A binder for this site on a gammaproteobacterial DUF2147 domain-containing protein faced a problem of mixed chemistry. The target's strands and loops presented oily side chains, which favor burial, next to polar groups, which need new partners if they give up their water.

Target sequence: MLLLIPALAWADPADAIVGDWLVASGDAVIRIARNGDSYDGHIVWQLHDTYGPEDGPELDGKPVVDRHNSDPAQRSRTLDGLRLLWDLHYDPENQEWNGGRVYDADNGHTFSCQMWIIDADHLKLRGYFGISLIGGTSIWSRTRKIPP

Starting minibinder, 69 residues: MFNFLSPAMIEALRAYVEYAKESGEYTDDEVDEIESVANELIDEWEENGGYVDSAYLDYLEERLERLLR

Computed backbone of the complex, before any changes:
């Protein structure tokens, strides 16, 4: 009798953030994946490709592009596939991902970031300016289906 | 969508200045520097409708990071 032994890899707690995540606003899905010894994240879906009235009169009706990127050649690029996050490293002692960078296309600036898992379907992202206390947090929700 | 330079970040910066004044962790000169960075960032942020040039943010961020203990 042939026993099928499933390839049960010991679950690496660092991989808990791997997957697709709907950001707190509901406007995008970020795919987080292992990249060597760290984790990065890319935009895989956006709700809107054009700014609306809620974004102010200067932006209303304009395409959502990487308009403040430091490289002028990148400024007309849509955000689809953009690397949003990188260099997240798992700290097993504190059960957190540290050392990360998060790109803000509205400013063209890269902030520092940290992550925690709240539960199987929720993570907390903190972006900060210089000192970790100078920052804000948002909660992202795991999704198994990319919105239409 | 990913606006990290938000009113919440500005409020966190203001709160950190108050923490620096009250905590005893910083010298008077260091508190002055923290407040100066905060005011420069807030002034630029308000003048330009929430936009601050990334090179200027780098400069301000580096000034704060020199004070890490």
């Amino acid at each position: 009798m042939l026993l099928l032994i499933p390839a049960l890899a010991w679950a690496d707690p660092a991989d808990a953030i791997v997957g697709d995540w709907l950001v707190a606003s509901g406007d995008a899905v970020i795919r987080i994946a292992r990249n060597g010894d760290s984790y990065d994240g890319h935009i895989v879906w956006q709700l809107h490709d054009t700014y609306g009235p809620e974004d102010g009169p200067e932006l209303d009706g304009k395409p959502v592009v990487d308009r403040h990127n430091s490289d002028p050649a990148q400024r007309s690029r849509t955000l689809d596939g953009l690397r949003l996050l990188w260099d997240l490293h798992y700290d097993p002692e504190n059960q957190e991902w540290n050392g990360g960078r998060v790109y803000d296309a509205d400013n063209g600036h890269t902030f520092s970031c940290q992550m925690w898992i709240i539960d199987a379907d929720h993570l907390k992202l903190r972006g900060y300016f210089g000192i970790s206390l100078i920052g804000g947090t948002s909660i992202w929700s795991r999704t198994r289906k990319i919105p239409p | 969508m990913f606006n990290f330079l938000s009113p919440a970040m500005i409020e966190a910066l203001r709160a950190y200045v108050e923490y620096a004044k009250e905590s005893g962790e910083y010298t008077d000169d260091e508190v002055d520097e923290i407040e100066s960075v905060a005011n420069e960032l807030i002034d630029e942020w308000e003048e330009n409708g929430g936009y601050v040039d990334s090179a200027y943010l780098d400069y301000l961020e580096e000034r704060l990071e020199r004070l890490l203990r």

The binder met this surface with its N-terminal loop, three helices and the loop before the third helix. All structures and outcomes here were computed, not measured.

The first design made the swap Y16F in helix 1, where the binder's tyrosine lay against the target's I131, L133 and I134. With Y16F, the predicted complex stayed about as strong as before, and the starting design remained the running best. Phenylalanine touched the same residues, suggesting that the hydroxyl added little on this oily loop.

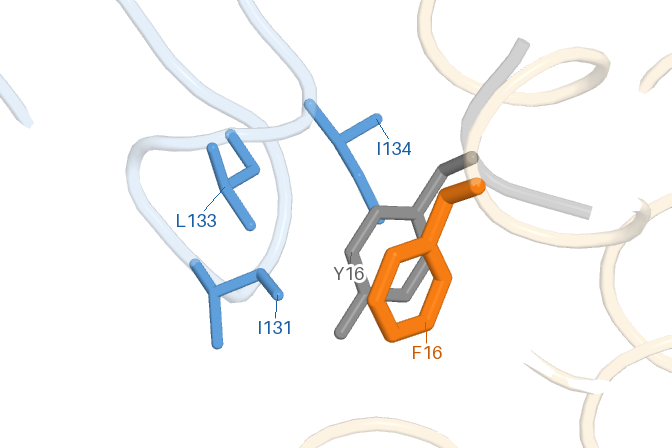
Y16F beside target I131, L133 and I134, with the old side chain gray, the new one orange and target residues blue. These views use one predicted model apiece and draw its polar contacts as dashes; only those that persist from model to model count as bonds in the text.

V52Q/S54L changed the entrance to helix 3. The backbone of V52 had hydrogen-bonded to target N107, while S54 had bonded to target H109 and the backbone of G108. The prediction flagged this pair as probably far looser than the running best. No reliable bound arrangement emerged. Leucine may have crowded a close approach, but neither swap could be blamed separately.

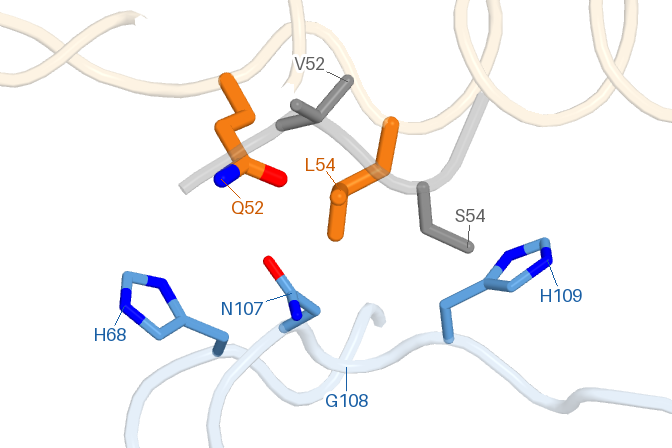
V52Q/S54L overlaid on the earlier pose, near target H68, N107, G108 and H109.

A8E replaced a helix 1 alanine that had no lasting contact with the target. Following A8E, the target was predicted to be bound better, and this design became the running best. The glutamate rested against target G136 and hydrogen-bonded to the backbone of T137. Its length probably brought a hydrogen-bond acceptor within reach of that strand.

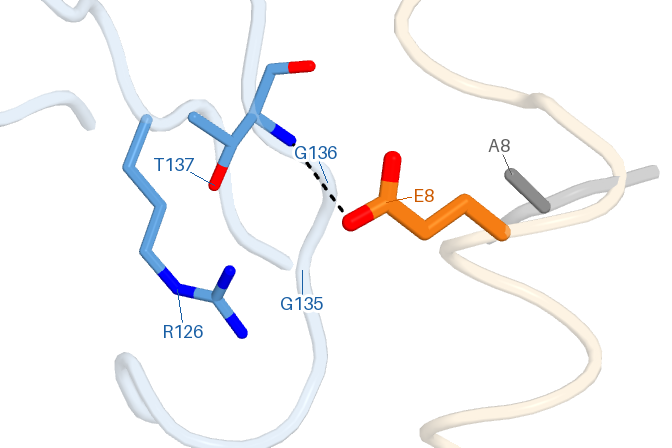
A8E beside target R126, G135, G136 and T137.

With E8 carried forward, F2R changed an N-terminal phenylalanine nestled among target V23, L84, V102 and W140. Owing to F2R, the modelled complex weakened greatly. The binder could no longer be placed with confidence, plausibly because this hydrophobic patch had lost its nonpolar ring and could offer a charged group little in exchange for water.

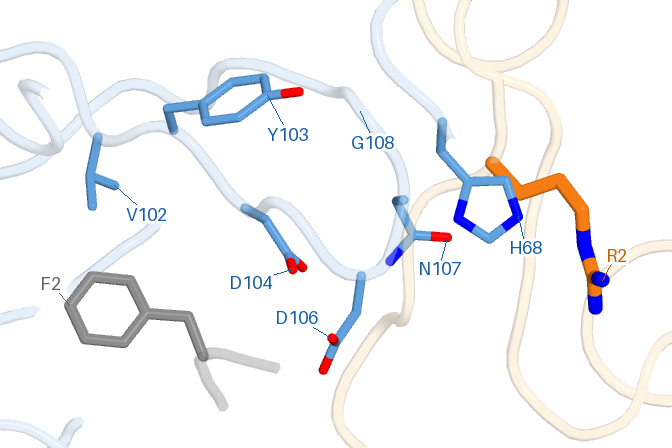
F2R overlaid on the earlier pose, near target H68, V102, D104 and N107.

Y16W put tryptophan where tyrosine touched target L133 and I134 in the running best. It came out as probably looser in the prediction. The larger ring touched both residues and I131, but binder L5 and V52 lost their contacts with target N107, and binder E65 left target G130. Accommodating the bulk may have shifted the binder elsewhere.

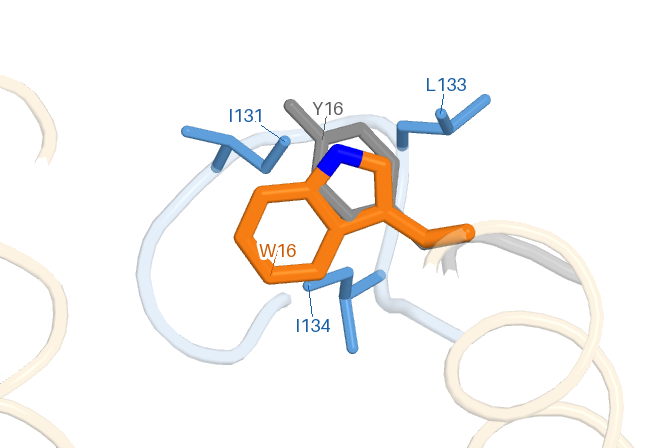
Y16W beside target I131, L133 and I134.

N3V altered an N-terminal loop residue that only grazed target D104, D106 and N107. After this swap, binding was predicted to be far worse, with no dependable placement of the binder. Such light contacts did not explain the loss. Asparagine may have supported a loop shape that the branched valine could not easily adopt.

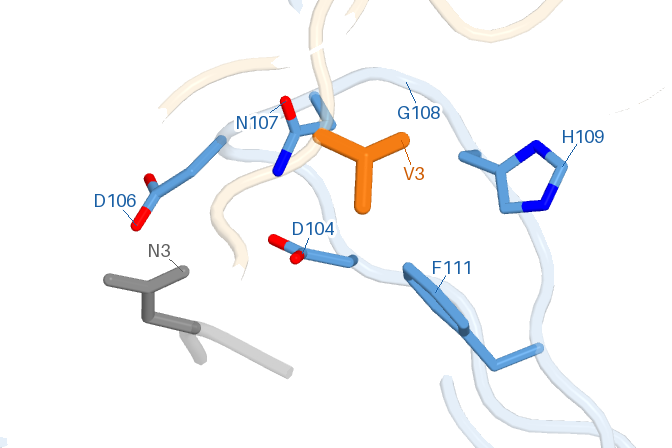
N3V overlaid on the earlier pose, near target D104, D106 and N107.

S54A removed the hydroxyl that had bonded to target H109 and the backbone of G108. Owing to S54A, the predicted complex strengthened, giving a new running best. Alanine sat against both residues, and binder E61 gained a hydrogen bond to H109, although binder L5 and V52 lost contact with target N107. A hydrogen bond must repay the cost of shedding water, and a small nonpolar group may have been the better bargain here.

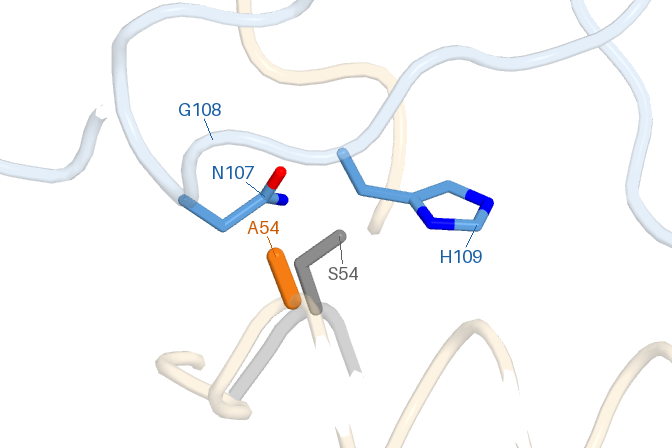
S54A beside target N107, G108 and H109.

On the design now carrying A8E/S54A, M9Q/L41V changed two hydrophobic residues. M9 in helix 1 had touched target F111, Y128, F129, I134 and G135, and L41 in helix 2 had touched F129. The prediction marked the pair as probably far looser, and gave no trustworthy bound structure. A polar amide in methionine's oily seat was a plausible cause, but the shorter valine could also have contributed.

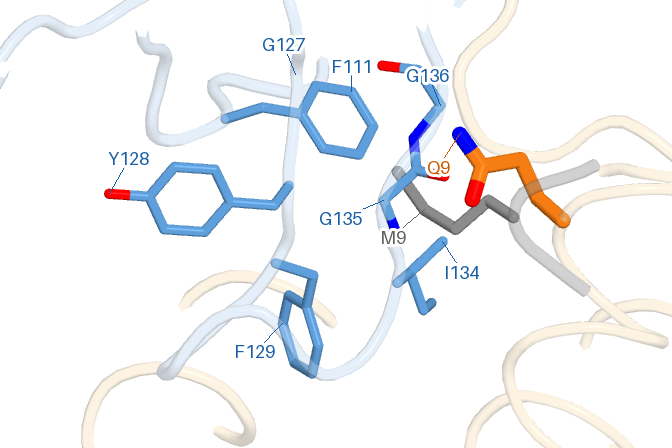
M9Q among target F111, Y128, F129, I134 and G135.

F2P put proline in place of the ring lying on target V23, I30 and L84. Following F2P, the target was expected to be bound far worse than by the running best. The binder's position became uncertain. Like arginine, proline took away the aromatic ring, and it may also have bent the loop unfavorably.

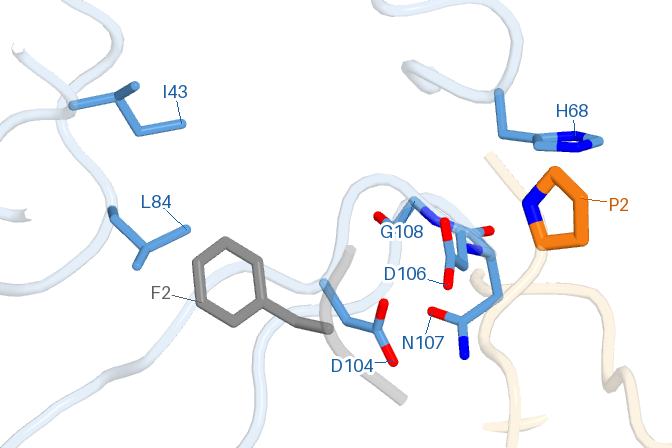
F2P overlaid on the earlier pose, near target I43, H68, L84 and D104.

Y16F/Y56L replaced two tyrosines, Y16 against target L133 and I134, and Y56 in helix 3 without a regular target partner. Owing to the pair, the modelled complex strengthened, and both swaps joined the running best. F16 touched target I131 as well, while L56 stayed off the interface. Binder A54 gained a backbone-to-backbone hydrogen bond with target N107 and binder L57 met target F129, though binder L68 left target G130. Since Y16F alone had been neutral, Y56L may have helped helix 3 settle, but it was never tried separately.

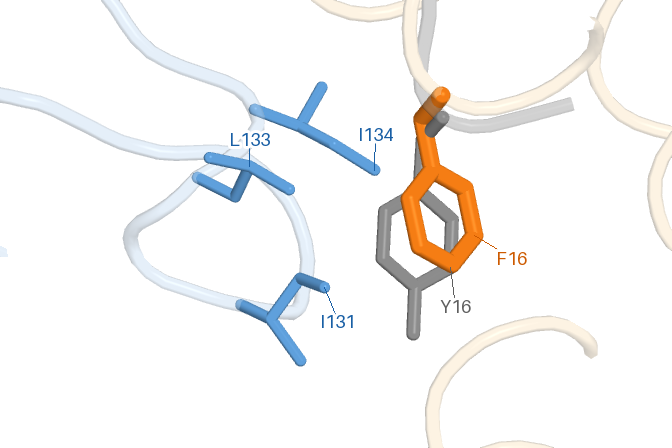
Y16F beside target I131, L133 and I134.

L57F/E65I changed helix 3, where L57 lay against target N107, H109 and F129, and E65 against G130. The prediction flagged it as probably looser than the running best. F57 traded N107 for target F111, and I65 kept G130. Contacts also shifted at binder M1, F2, F4 and E8, suggesting a change in seating that this design alone could not assign to either swap.

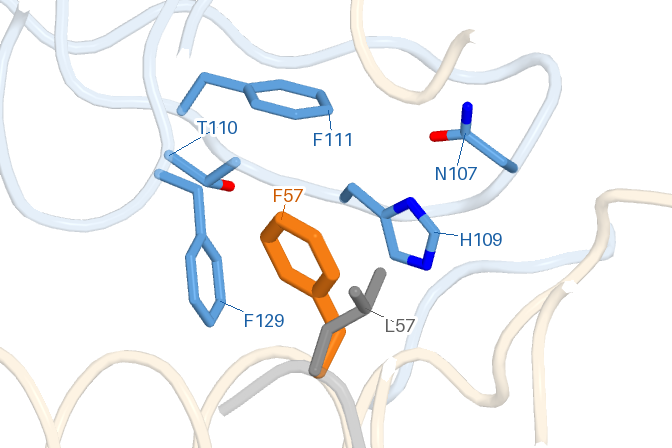
L57F beside target N107, H109, F111 and F129.

N39D/D58E altered N39 in helix 2, which had no consistent target contact, and D58 in helix 3, which hydrogen-bonded to target H109. Following these swaps, predicted binding was about as good as before, and neither was kept. D39 remained off the interface and E58 only brushed H109. Binder F2 lost target W140 and binder L57 lost target F129, without evident cost.

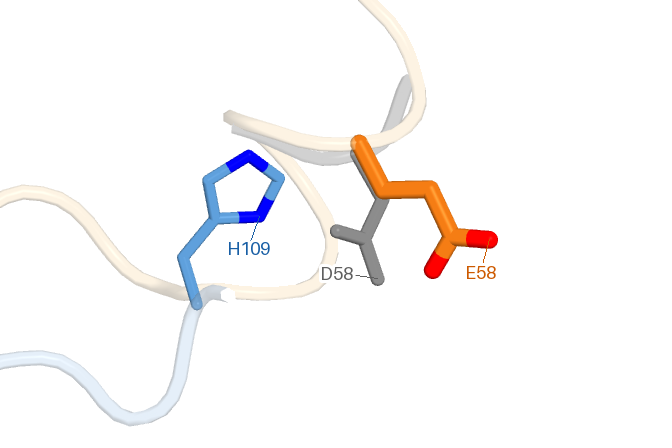
D58E beside target H109.

D58E alone lengthened the same partner of target H109 by one methylene. The modelled complex held about as well as before, leaving the running best unchanged. Glutamate again only skimmed H109, and the backbone bond between binder A54 and target N107 disappeared. Neither hydrogen bond therefore seemed essential.

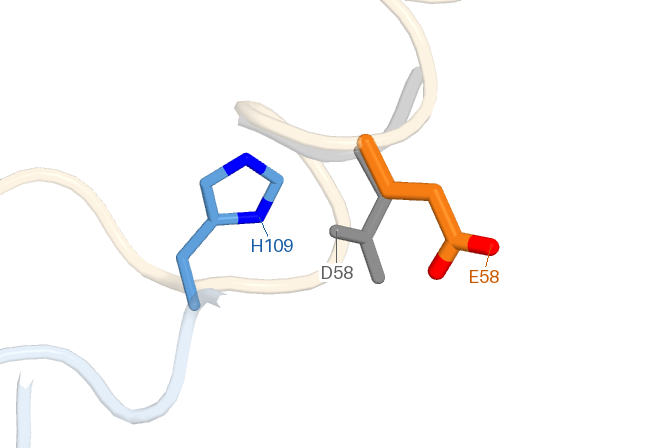
D58E as a single swap, beside target H109.

F2P/N39D combined replacement of the ring on target V23, I30, L84 and W140 with the helix 2 swap away from the interface. It was flagged in the prediction as probably far looser. No convincing bound structure formed. F2P alone had done the same, making it the likely cause.

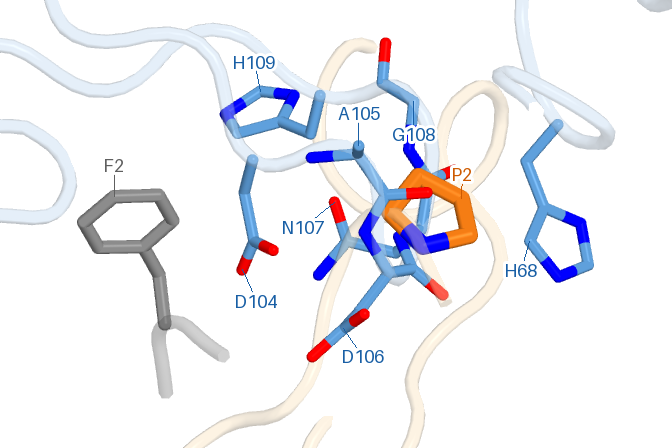
F2P overlaid on the earlier pose, near target H68, D104, D106 and N107.

L57F by itself enlarged the leucine against target N107, H109 and F129. Following L57F, the target was predicted to be bound worse. The ring again exchanged N107 for F111. Binder M1 and F2 gained contacts, but F2 lost target I30 and binder F4 lost target V102 and D104. The added bulk probably displaced the N-terminal loop, which could also account for the result with L57F/E65I.

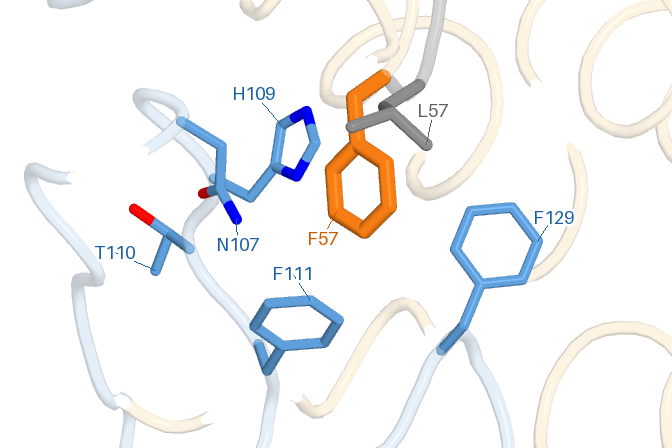
L57F as a single swap, beside target N107, H109, F111 and F129.

L5K placed a charge in the N-terminal loop, where leucine had leaned on target F111. Owing to L5K, the predicted complex weakened greatly. Lysine found no stable partner. Binder M1 lost target A28, and binder F2 left target V23 and I30 while gaining V102. Despite a new hydrogen bond from binder N3 to target D106, losing the leucine appeared to unseat the loop.

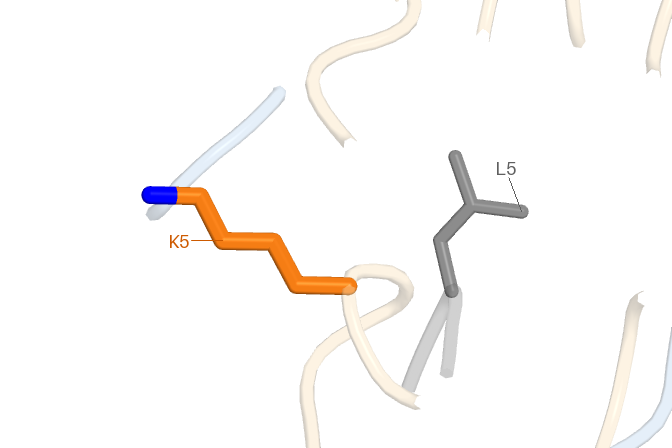
L5K with the old binder overlaid on the new pose, and no target residue near enough to draw.

F2P was then tried alone on the current running best, whose phenylalanine touched target V23, I30, L84 and W140. The prediction marked it as probably far looser, again without a reliable placement. The swaps kept since its first trial evidently could not make up for the missing ring.

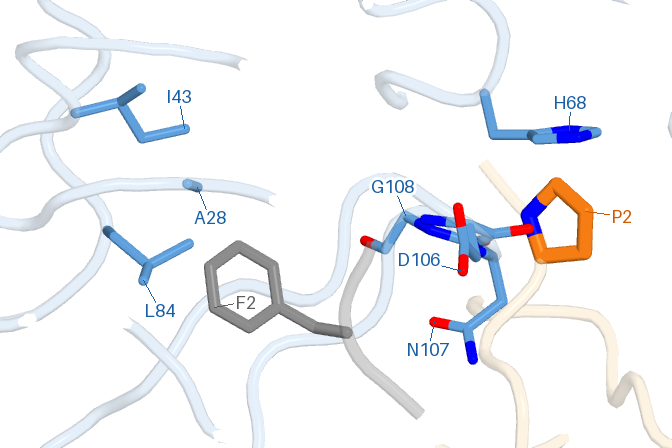
F2P overlaid on the earlier pose, near target A28, I43, H68 and L84.

L64F enlarged a helix 3 leucine resting on target F129. Following L64F, binding was expected to be worse than for the running best. The ring kept F129 and reached target I134, but binder E65 lost target G130. The larger side chain may have propped the helix away from the target's loop.

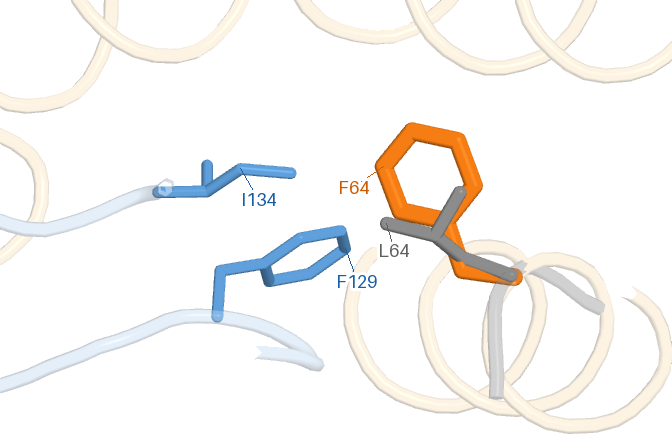
L64F beside target F129 and I134.

E65I alone replaced the helix 3 glutamate lying against target G130. With this swap the predicted complex stayed about as strong, and the running best stood. Isoleucine made the same contact, suggesting that charge mattered little here and supporting L57F as the cause of the loss with L57F/E65I.

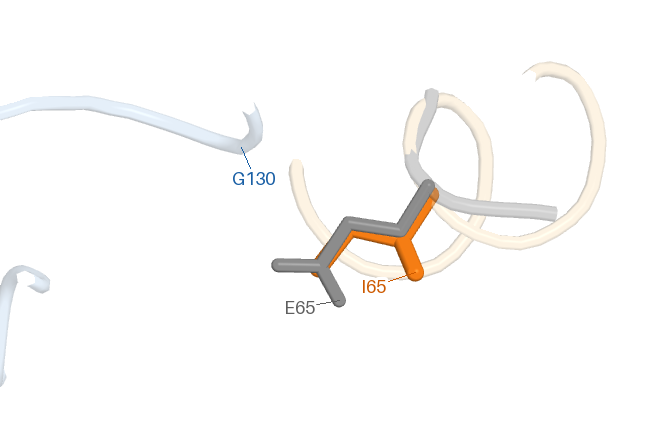
E65I beside target G130.

The best design overall carried A8E/Y16F/S54A/Y56L. It was predicted to bind far better than the start, with a confidently modelled interface.

Final sequence: MFNFLSPEMIEALRAFVEYAKESGEYTDDEVDEIESVANELIDEWEENGGYVDAALLDYLEERLERLLR

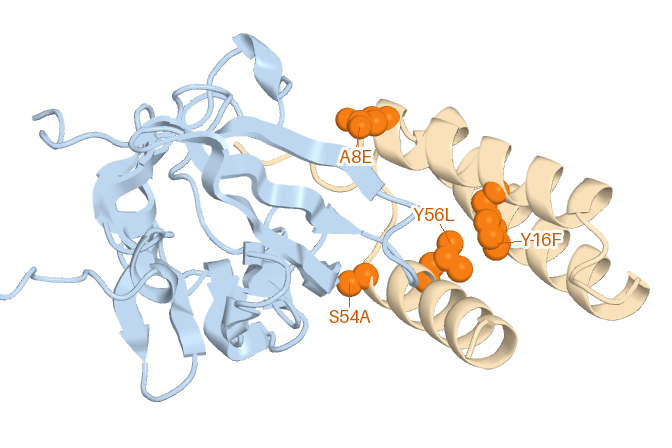
The whole final complex, with the target pale blue, the binder pale orange and side chains that differ from the start as orange spheres.

The predictions favored a binder with a hydrophobic N-terminal loop: F2 on the target's V23, I30, L84 and W140, L5 on target F111, and asparagine retained at position 3. Binder F4 and M9 also made broad, largely nonpolar contacts, although F4 was never swapped and M9 only in a pair. Helix 1 did best with glutamate at position 8, reaching the backbone of target T137, and a single aromatic ring at 16 against target I131, L133 and I134.

Along helix 3, the predictions favored a small alanine at 54 beside target G108 and H109, and leucines at 57 and 64 against target F129. Leucine at 56 was favored together with F16, while position 58 accepted either acid and 65 accepted glutamate or isoleucine. The swaps to avoid were arginine or proline at 2, valine at 3, lysine at 5, the pairs V52Q/S54L and M9Q/L41V, and extra aromatic bulk at 16, 57 or 64, where a new local contact came with losses elsewhere and weaker predicted binding.